The starting design is a 70-residue minibinder modelled against a DUF3775 domain-containing protein from Flavonifractor plautii.

Target sequence: MIDTAIVRRVIELARFRENAYRTYMNTHFPNDPTIDLGADHHLDSKEFQQYDKYDRELIHYLLELNYENVLDLEALMFLGRGDDSSFSAARDYLAETYPSSEGKGIAVDYLSSKGPLADYLESGLELL

Starting design: MKSKKVTPEEALEILIENGVDTENIEEELEDAKKNSEFDEESFLYQQVPILRRYFIKFLKEQKEQEKEQQ

Modelled complex:
């Protein structure tokens, strides 16, 4: 059984990060359909620092969870994203394929790489 | 270095050439394309923020490498 309190905390942190990134983009790249390769990336801006702060908070929270909770989150994301139709099928696949907790860092990197993580997890909760 | 602005397609090419999170990028772009239901304007709108985020990550890694080599 997945721990809903953990899921909702991850959703909260991911939503803070998402909102901070949206503020950063709207502040520095309003209606800009291009990507800047040069030196001016506004990485010292307060908006980017806020995004980076929440990104680090999310990653730190995930790294402190036990491995079983991380796999639960990943399975819930697969359900909410539509990759799987069943939480138990996704969860069994992950446990069988990645049985060692040595893979936690990779799983956390994968989870935290997803911009829409909050949406995926909320959708997953609704489908349980 | 001077600022150079590129299209999302050009930025993606650079990320792929440098091996930056290619599987995650492709996954996220495919999900965005699916959610746009093949509306190219909607997909383009989603594509830019996705690729900018990955490119920023790449640039931070480049800055860290330059620092270590000094």
């Amino acid at each position: 059984m997945i721990d809903t309190a953990i899921v909702r905390r991850v959703i909260e942190l991911a939503r803070f990060r998402e909102n901070a990134y949206r503020t950063y983009m709207n502040t520095h790249f309003p209606n800009d359909p291009t990507i800047d390769l040069g030196a001016d990336h506004h990485l010292d801006s307060k908006e980017f620092q806020q995004y980076d702060k929440y990104d680090r908070e999310l990653i730190h929270y995930l790294l402190e969870l036990n491995y079983e909770n991380v796999l639960d989150l990943e399975a819930l994301m697969f359900l909410g994203r539509g990759d799987d139709s069943s939480f138990s099928a996704a969860r069994d696949y992950l446990a069988e394929t990645y049985p060692s907790s040595e893979g936690k860092g990779i799983a956390v990197d994968y989870l935290s790489s997803k911009g829409p993580l909050a949406d995926y997890l909320e959708s997953g909760l609704e489908l349980l | 270095m001077k600022s150079k602005k590129v299209t999302p397609e050009e930025a993606l090419e650079i990320l792929i050439e440098n091996g930056v999170d290619t599987e995650n990028i492709e996954e996220e772009l495919e999900d965005a394309k699916k959610n746009s239901e093949f509306d190219e304007e909607s997909f383009l709108y989603q594509q830019v923020p996705i690729l900018r985020r990955y490119f920023i990550k790449f640039l931070k890694e480049q800055k860290e490498q330059e620092k270590e080599q000094q």

All structures and binding effects are computed, not measured. The binder's N-terminal loop pairs with a target loop through backbone hydrogen bonds to target Ile35 and Leu37, whose side chains meet binder helices 1 and 3. Helix 2 presents acidic residues to the region around target Arg81, Tyr110 and Lys114, while helix 3 also lies against target Tyr21, Met25 and Phe48.

Each round mutates the best design so far and is compared with it. Mutations are discarded unless described as carried forward.

## Round 1: Lys2Pro

Checked in silico, Lys2Pro makes little difference. Both residues only graze target Gly38, so there is probably little to lose here. Binder Arg53 gives up its hydrogen bond to the target Ser113 backbone without evident cost.

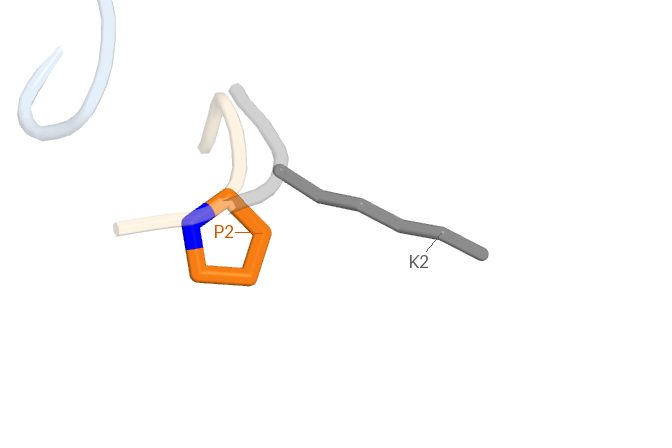
Lys2Pro, with the old side chain gray and the new one orange; target residues, blue in other close-ups, are too distant to be drawn. These views use one predicted model apiece and draw its polar contacts as dashes; a bond that most other predictions lack is treated as absent in the text.

## Round 2: Glu27Ser, Glu28Leu, Leu59Met

Introducing Glu27Ser, Glu28Leu and Leu59Met greatly loosens the predicted grip, and the variant cannot be placed reliably. Binder Glu27 normally forms salt bridges with target Arg81 and Lys114, which a short, neutral serine cannot do. That loss is plausible as a cause, but inseparable from the other changes.

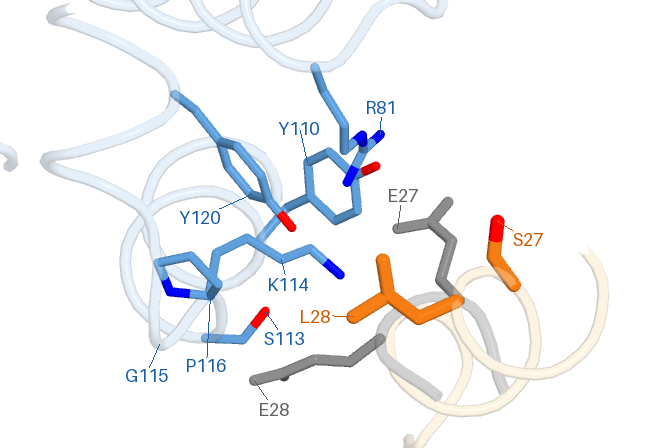
Glu27Ser and Glu28Leu laid onto the earlier pose, near target Arg81, Tyr110, Lys114 and Pro116.

## Round 3: Lys5Gln, Glu28Arg, Arg53Phe

For predicted binding, the combination of Lys5Gln, Glu28Arg and Arg53Phe is detrimental. No dependable pose emerges. Possible reasons are that glutamine lacks the charge that pairs with target Asp32, and phenylalanine cannot donate arginine's hydrogen bond to the target Ser113 backbone.

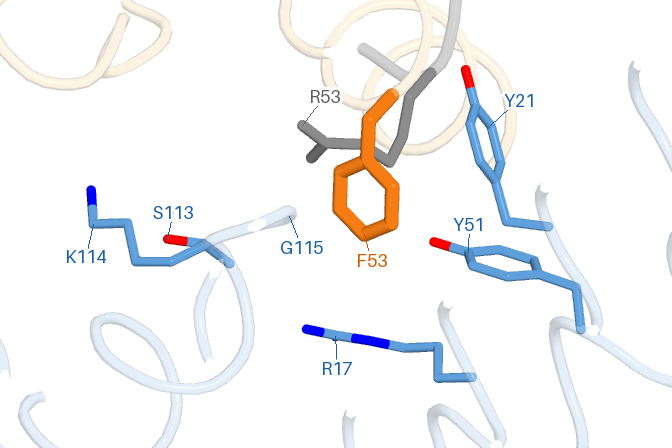
Arg53Phe near target Tyr21, Tyr51 and Ser113.

## Round 4: Ser3Pro, Arg52Asp, Arg53His

The variant with Ser3Pro, Arg52Asp and Arg53His is modelled as a much weaker binder, and its placement is uncertain. The original Arg52 rests on target Phe29 and hydrogen-bonds to the backbone of target Asp32 and Thr34. Aspartate lacks both the reach and the donors for this role, while Pro3 removes a hydroxyl suited to target Asp36.

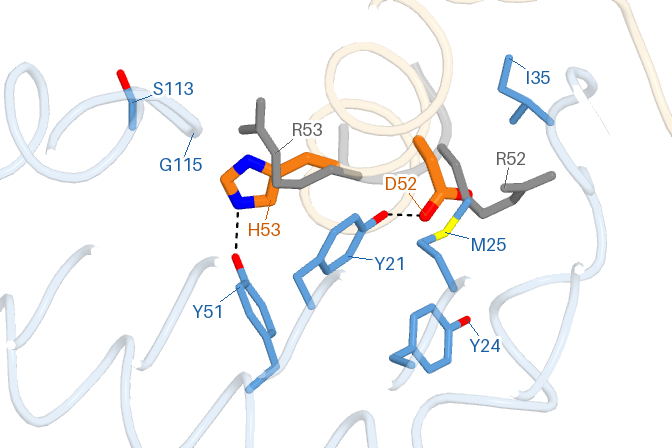
Arg52Asp and Arg53His near target Tyr21, Met25, Ile35 and Ser113.

## Round 5: Leu51Val

With Leu51Val, the modelled complex is much more tightly bound, and the mutation is carried forward. Leucine only brushes target Ile35, whereas valine packs against it. Binder Arg52 also gains contact with that residue as binder Val6 loses it. The shorter, branched side chain may let the target loop settle more snugly against helix 3.

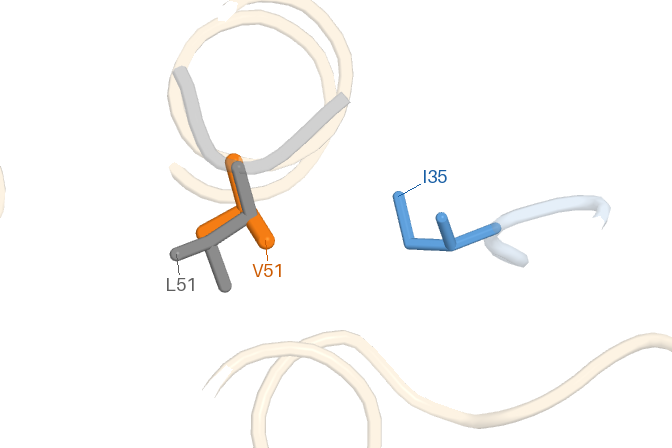
Leu51Val beside target Ile35.

## Round 6: Glu28Trp, Arg52Leu, Ile56Leu

On this prediction, Glu28Trp, Arg52Leu and Ile56Leu would make binding far weaker. With no trustworthy pose, only the old contacts offer clues. Leucine at 52 cannot reproduce arginine's side-chain hydrogen bonds to the target loop, and tryptophan adds considerable bulk beside target Gly115 and Pro116.

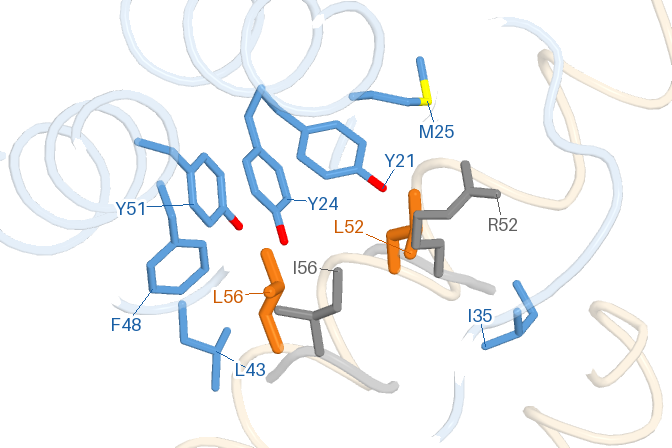
Arg52Leu and Ile56Leu laid onto the earlier pose, near target Met25, Ile35, Leu43 and Phe48.

## Round 7: Asn24Ile, Glu27Gln, Glu28Asn

Evaluated in silico, Asn24Ile, Glu27Gln and Glu28Asn look like a large downgrade, leaving the binding geometry unresolved. Glutamine keeps glutamate's size but not its charge, which hints that target Arg81 and Lys114 need an acidic partner. Disturbed packing on target Tyr110 and Pro116, from the other mutations, could also contribute.

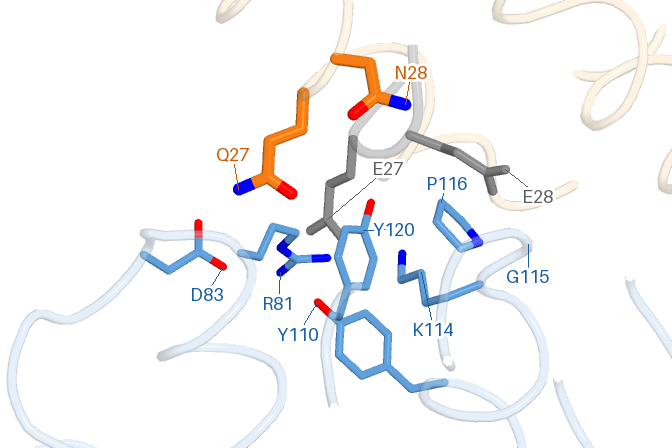
Glu27Gln and Glu28Asn laid onto the earlier pose, near target Arg81, Tyr110, Lys114 and Pro116.

## Round 8: Pro49Tyr, Lys63Arg, Lys67Glu

Adding Pro49Tyr, Lys63Arg and Lys67Glu improves the predicted grip, and all three are carried forward. Binder Tyr49 keeps the backbone hydrogen bond to target Tyr21 and the contact with target Met25, and now packs against that tyrosine too. Binder Arg63 retains the salt bridge to target Asp44 and adds packing on target Leu43. Position 67 makes no lasting contact in either form. Broader packing along helix 3 may explain the gain, but no single mutation can be credited.

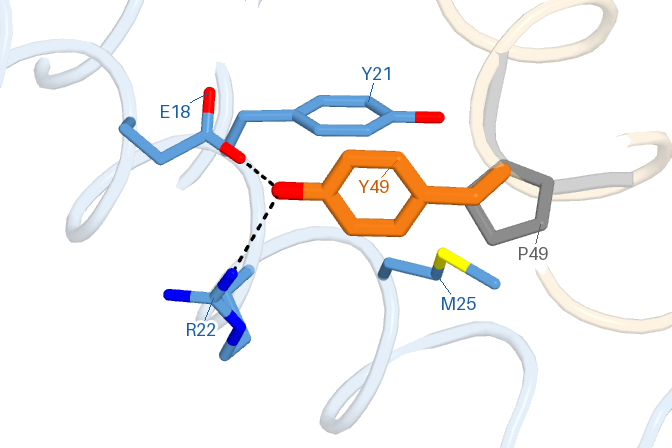
Pro49Tyr near target Glu18, Tyr21, Arg22 and Met25.

## Round 9: Met1Phe

As far as predicted binding goes, Met1Phe is neutral. Both hydrophobic side chains lie against target Leu37, and the ring apparently offers nothing extra.

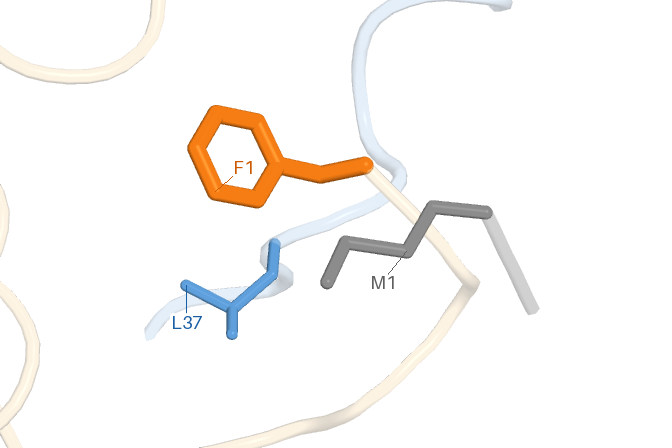
Met1Phe beside target Leu37, with the old binder laid onto the new pose.

## Round 10: Lys4Ser, Arg52Gln, Lys60Gln

Modelled with the target, the Lys4Ser, Arg52Gln and Lys60Gln variant appears to bind more weakly. Binder Ser4 keeps its backbone bond to target Leu37 but loses the packing. Binder Gln52 trades hydrogen bonds with target Asp32 and Thr34 for ones with target Asp36 and His42. At position 60, the salt bridge to target Asp52 becomes a hydrogen bond. The new polar contacts seemingly fail to repay these losses.

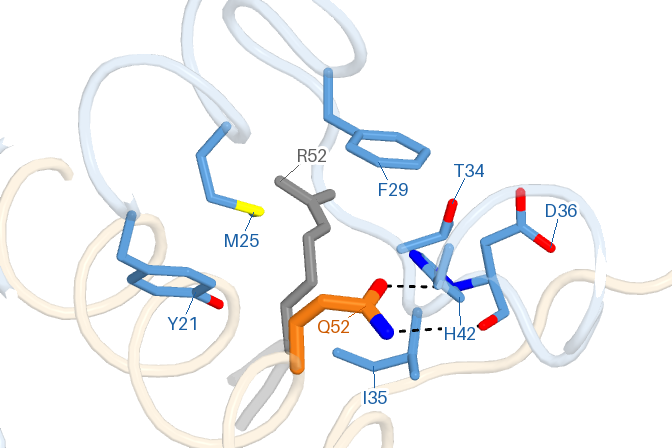
Arg52Gln near target Met25, Phe29, Ile35, Asp36 and His42.

## Round 11: Met1Phe, Lys4Arg, Gln65Arg

With Met1Phe, Lys4Arg and Gln65Arg, the computed complex seems about as tightly bound. Arginine at 4 preserves lysine's backbone bond and packing with target Leu37, as suits another long side chain. Binder Phe1 now only skims the target, and position 65 remains unengaged.

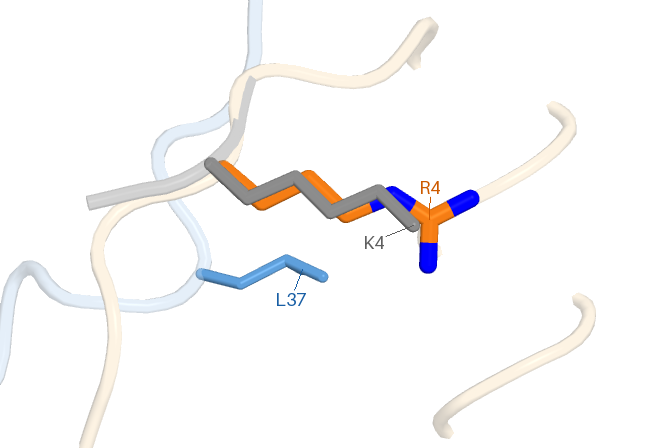
Lys4Arg beside target Leu37.

## Round 12: Ala11Val, Glu26Leu, Tyr49Glu

Ala11Val, Glu26Leu and Tyr49Glu are predicted to make binding much weaker. Position 11 still contacts target Ile35, and position 26 has no steady partner either way. The clearest change is at 49, which loses its hydrogen bond to target Tyr21 and its packing there and on target Met25. A carboxylate probably suits this largely nonpolar patch poorly.

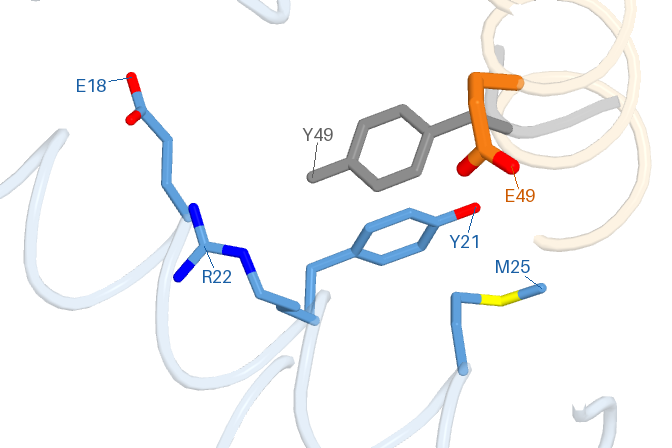
Tyr49Glu near target Glu18, Tyr21, Arg22 and Met25.

## Round 13: Asn24Ser, Glu28Leu, Leu59Val

In silico, Asn24Ser, Glu28Leu and Leu59Val amount to a major downgrade. Serine loses asparagine's contacts with target Tyr110 and Lys114, and valine gives up packing on target Ala39 and Asp40. The pose shifts, with position 28 moving from target Pro116 to target Tyr110 and Ser113, and binder Glu27 losing its salt bridge to target Arg81. A new bridge from binder Asp31 to target Lys114 apparently cannot compensate.

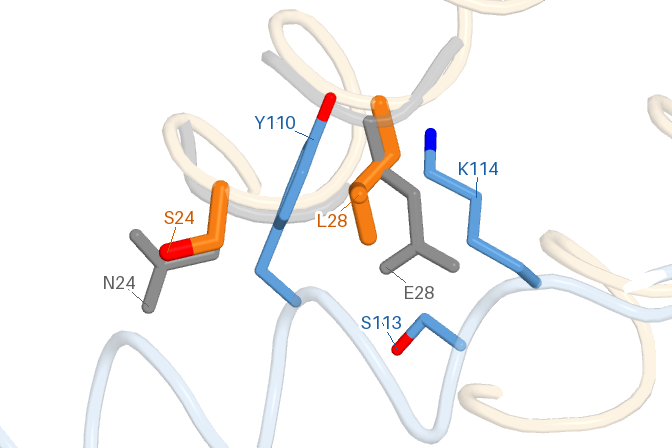
Glu28Leu and Asn24Ser near target Tyr110, Ser113 and Lys114, with the old binder laid onto the new pose.

## Round 14: Arg63Gly

Grafting Arg63Gly onto the best design so far sharply loosens its predicted hold. Glycine forfeits both the salt bridge to target Asp44 and the packing on target Leu43, and may also destabilize helix 3. As a lone mutation, it ties the loss to position 63.

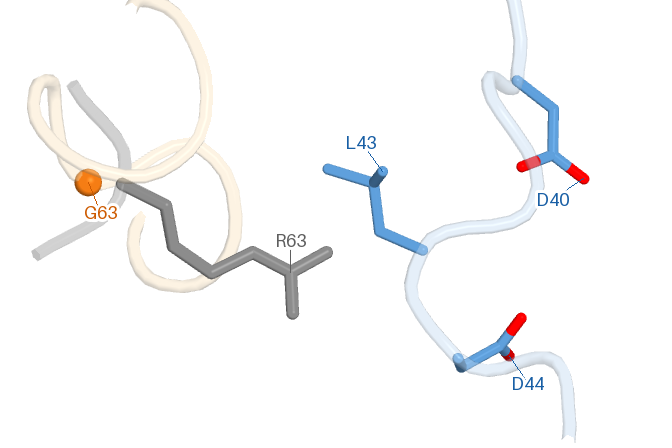
Arg63Gly near target Asp40, Leu43 and Asp44.

## Round 15: Val6Ile, Asn24Glu, Ile56Leu

Together, Val6Ile, Asn24Glu and Ile56Leu are detrimental to modelled binding. Position 6 gains packing on target Ile35, while the hydrogen bond from position 24 moves from target Lys114 to Ser113. Binder Leu56 keeps target Phe48 but exchanges target Ala39 and Leu43 for Tyr24. These mixed changes reveal no clear cause.

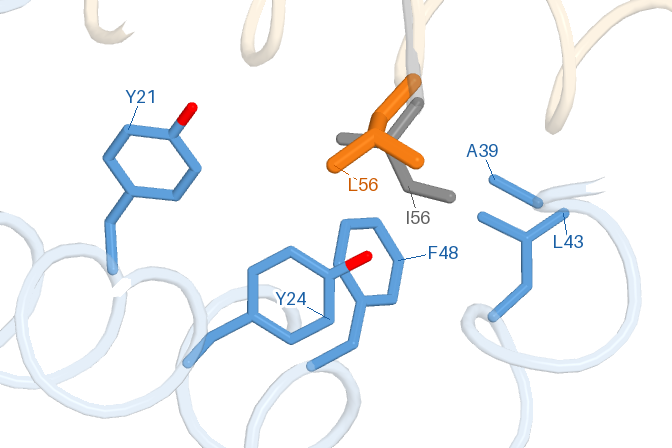
Ile56Leu near target Tyr24, Ala39, Leu43 and Phe48.

## Round 16: Lys5Arg, Glu28Leu, Phe55Tyr

The variant carrying Lys5Arg, Glu28Leu and Phe55Tyr is expected to be a weaker binder. Binder Arg5 adds a salt bridge to target Asp36, Leu28 lies against target Lys114 and Pro116, and position 55 stays on target Ile35 and Leu37. However, binder Ile56 and Leu59 lose their packing on target Ala39. That loss, or a hydroxyl in nonpolar surroundings at 55, may outweigh the gains.

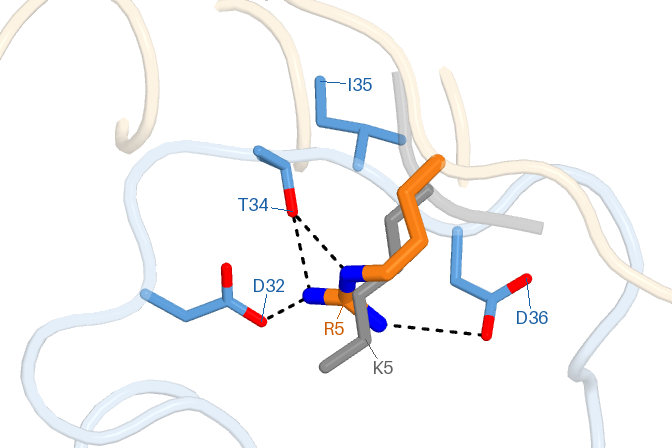
Lys5Arg near target Asp32, Thr34, Ile35 and Asp36.

## Round 17: Met1Leu

With Met1Leu, the predicted complex is about as tightly bound. Leucine drops methionine's contact with target Leu37, suggesting that this terminal contact is dispensable.

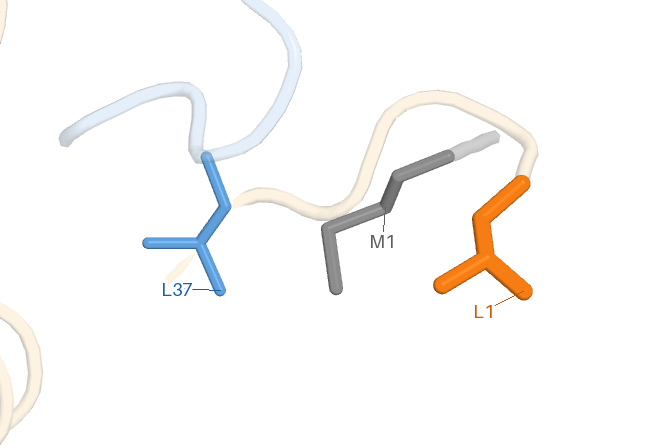
Met1Leu with target Leu37.

## Round 18: Lys5Thr, Arg52Val, Tyr54Gln

On this prediction, Lys5Thr, Arg52Val and Tyr54Gln would weaken binding greatly, and no reliable arrangement is found. Threonine cannot form lysine's salt bridge with target Asp32, and valine lacks arginine's donors for the same loop, so the losses may compound. Replacing binder Tyr54 may also disturb its bond to the target Ser113 backbone.

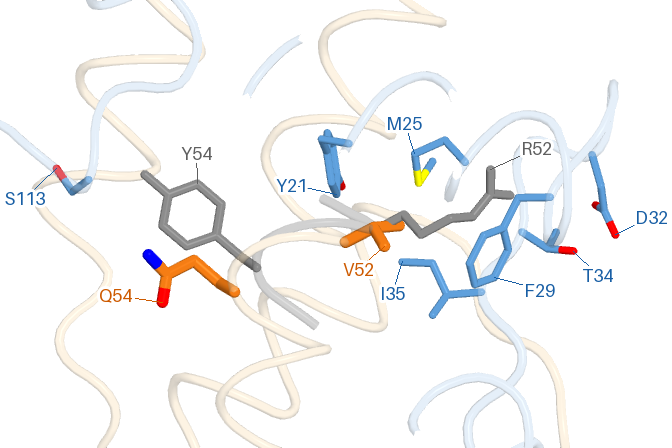
Arg52Val and Tyr54Gln near target Phe29, Asp32, Thr34 and Ser113.

## Round 19: Tyr49Ala, Tyr54Phe, Lys57Leu

Checked in silico, Tyr49Ala, Tyr54Phe and Lys57Leu look like an upgrade and are carried forward. Binder Ala49 keeps the backbone bond to target Tyr21 and the packing on target Met25, so a ring seems unnecessary. Position 54 loses its hydrogen bond to the target Ser113 backbone, while binder Arg53 regains one. Position 57 loses a salt bridge to target Asp55, and binder Lys60 no longer sits close to the like-charged target Arg56. Reduced repulsion may help, but the contacts only partly explain the result.

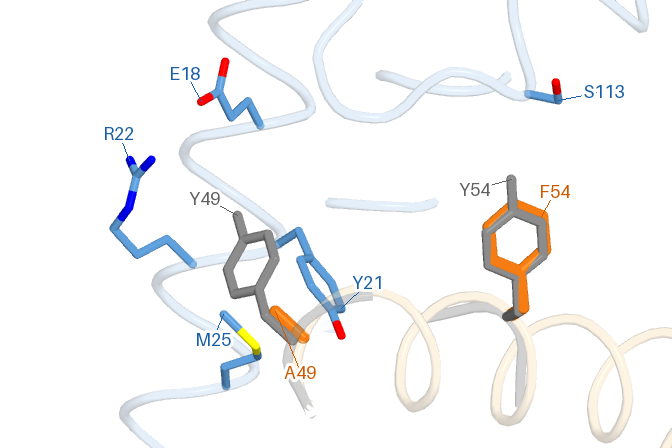
Tyr49Ala and Tyr54Phe near target Tyr21, Met25 and Ser113.

## The final design

The round 19 variant is the best overall, with a confidently modelled interface and far better predicted binding than the start. Its net mutations are Pro49Ala, Leu51Val, Tyr54Phe, Lys57Leu, Lys63Arg and Lys67Glu.

Final sequence: MKSKKVTPEEALEILIENGVDTENIEEELEDAKKNSEFDEESFLYQQVAIVRRFFILFLKEQREQEEEQQ

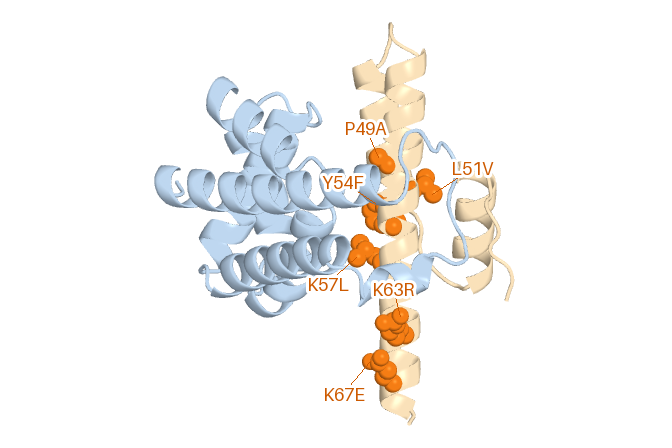
The final complex, with the target pale blue, the binder pale orange and side chains that differ from the start as orange spheres.

## What this target wants from a binder

The predictions favor backbone pairing from binder positions 4 and 6, with hydrophobic side chains around target Ile35 and Leu37, including binder Phe55 and a compact valine at 51. The same target loop is held by a positive charge at binder position 5 and by arginine's reach and hydrogen-bond donors at 52.

Along helix 3, they favor a residue at 49 that packs on target Met25, for which alanine suffices, and aliphatic residues at 56 and 59 against the surface around target Ala39. Long, basic side chains at 60 and 63 pair with target Asp52 and Asp44. On helix 2, they favor Glu27 facing target Arg81 and Lys114, Glu28 beside target Gly115 and Pro116, and Asn24 on target Tyr110.

The clearest change to avoid is glycine at 63. The predictions also disfavor glutamate at 49, leucine at 56 and every tested replacement of binder Lys5, Asn24, Glu27, Glu28 or Arg52, although that evidence comes entirely from combined mutations. Binder positions 1 and 2 tolerate the substitutions tried but offer no predicted gain.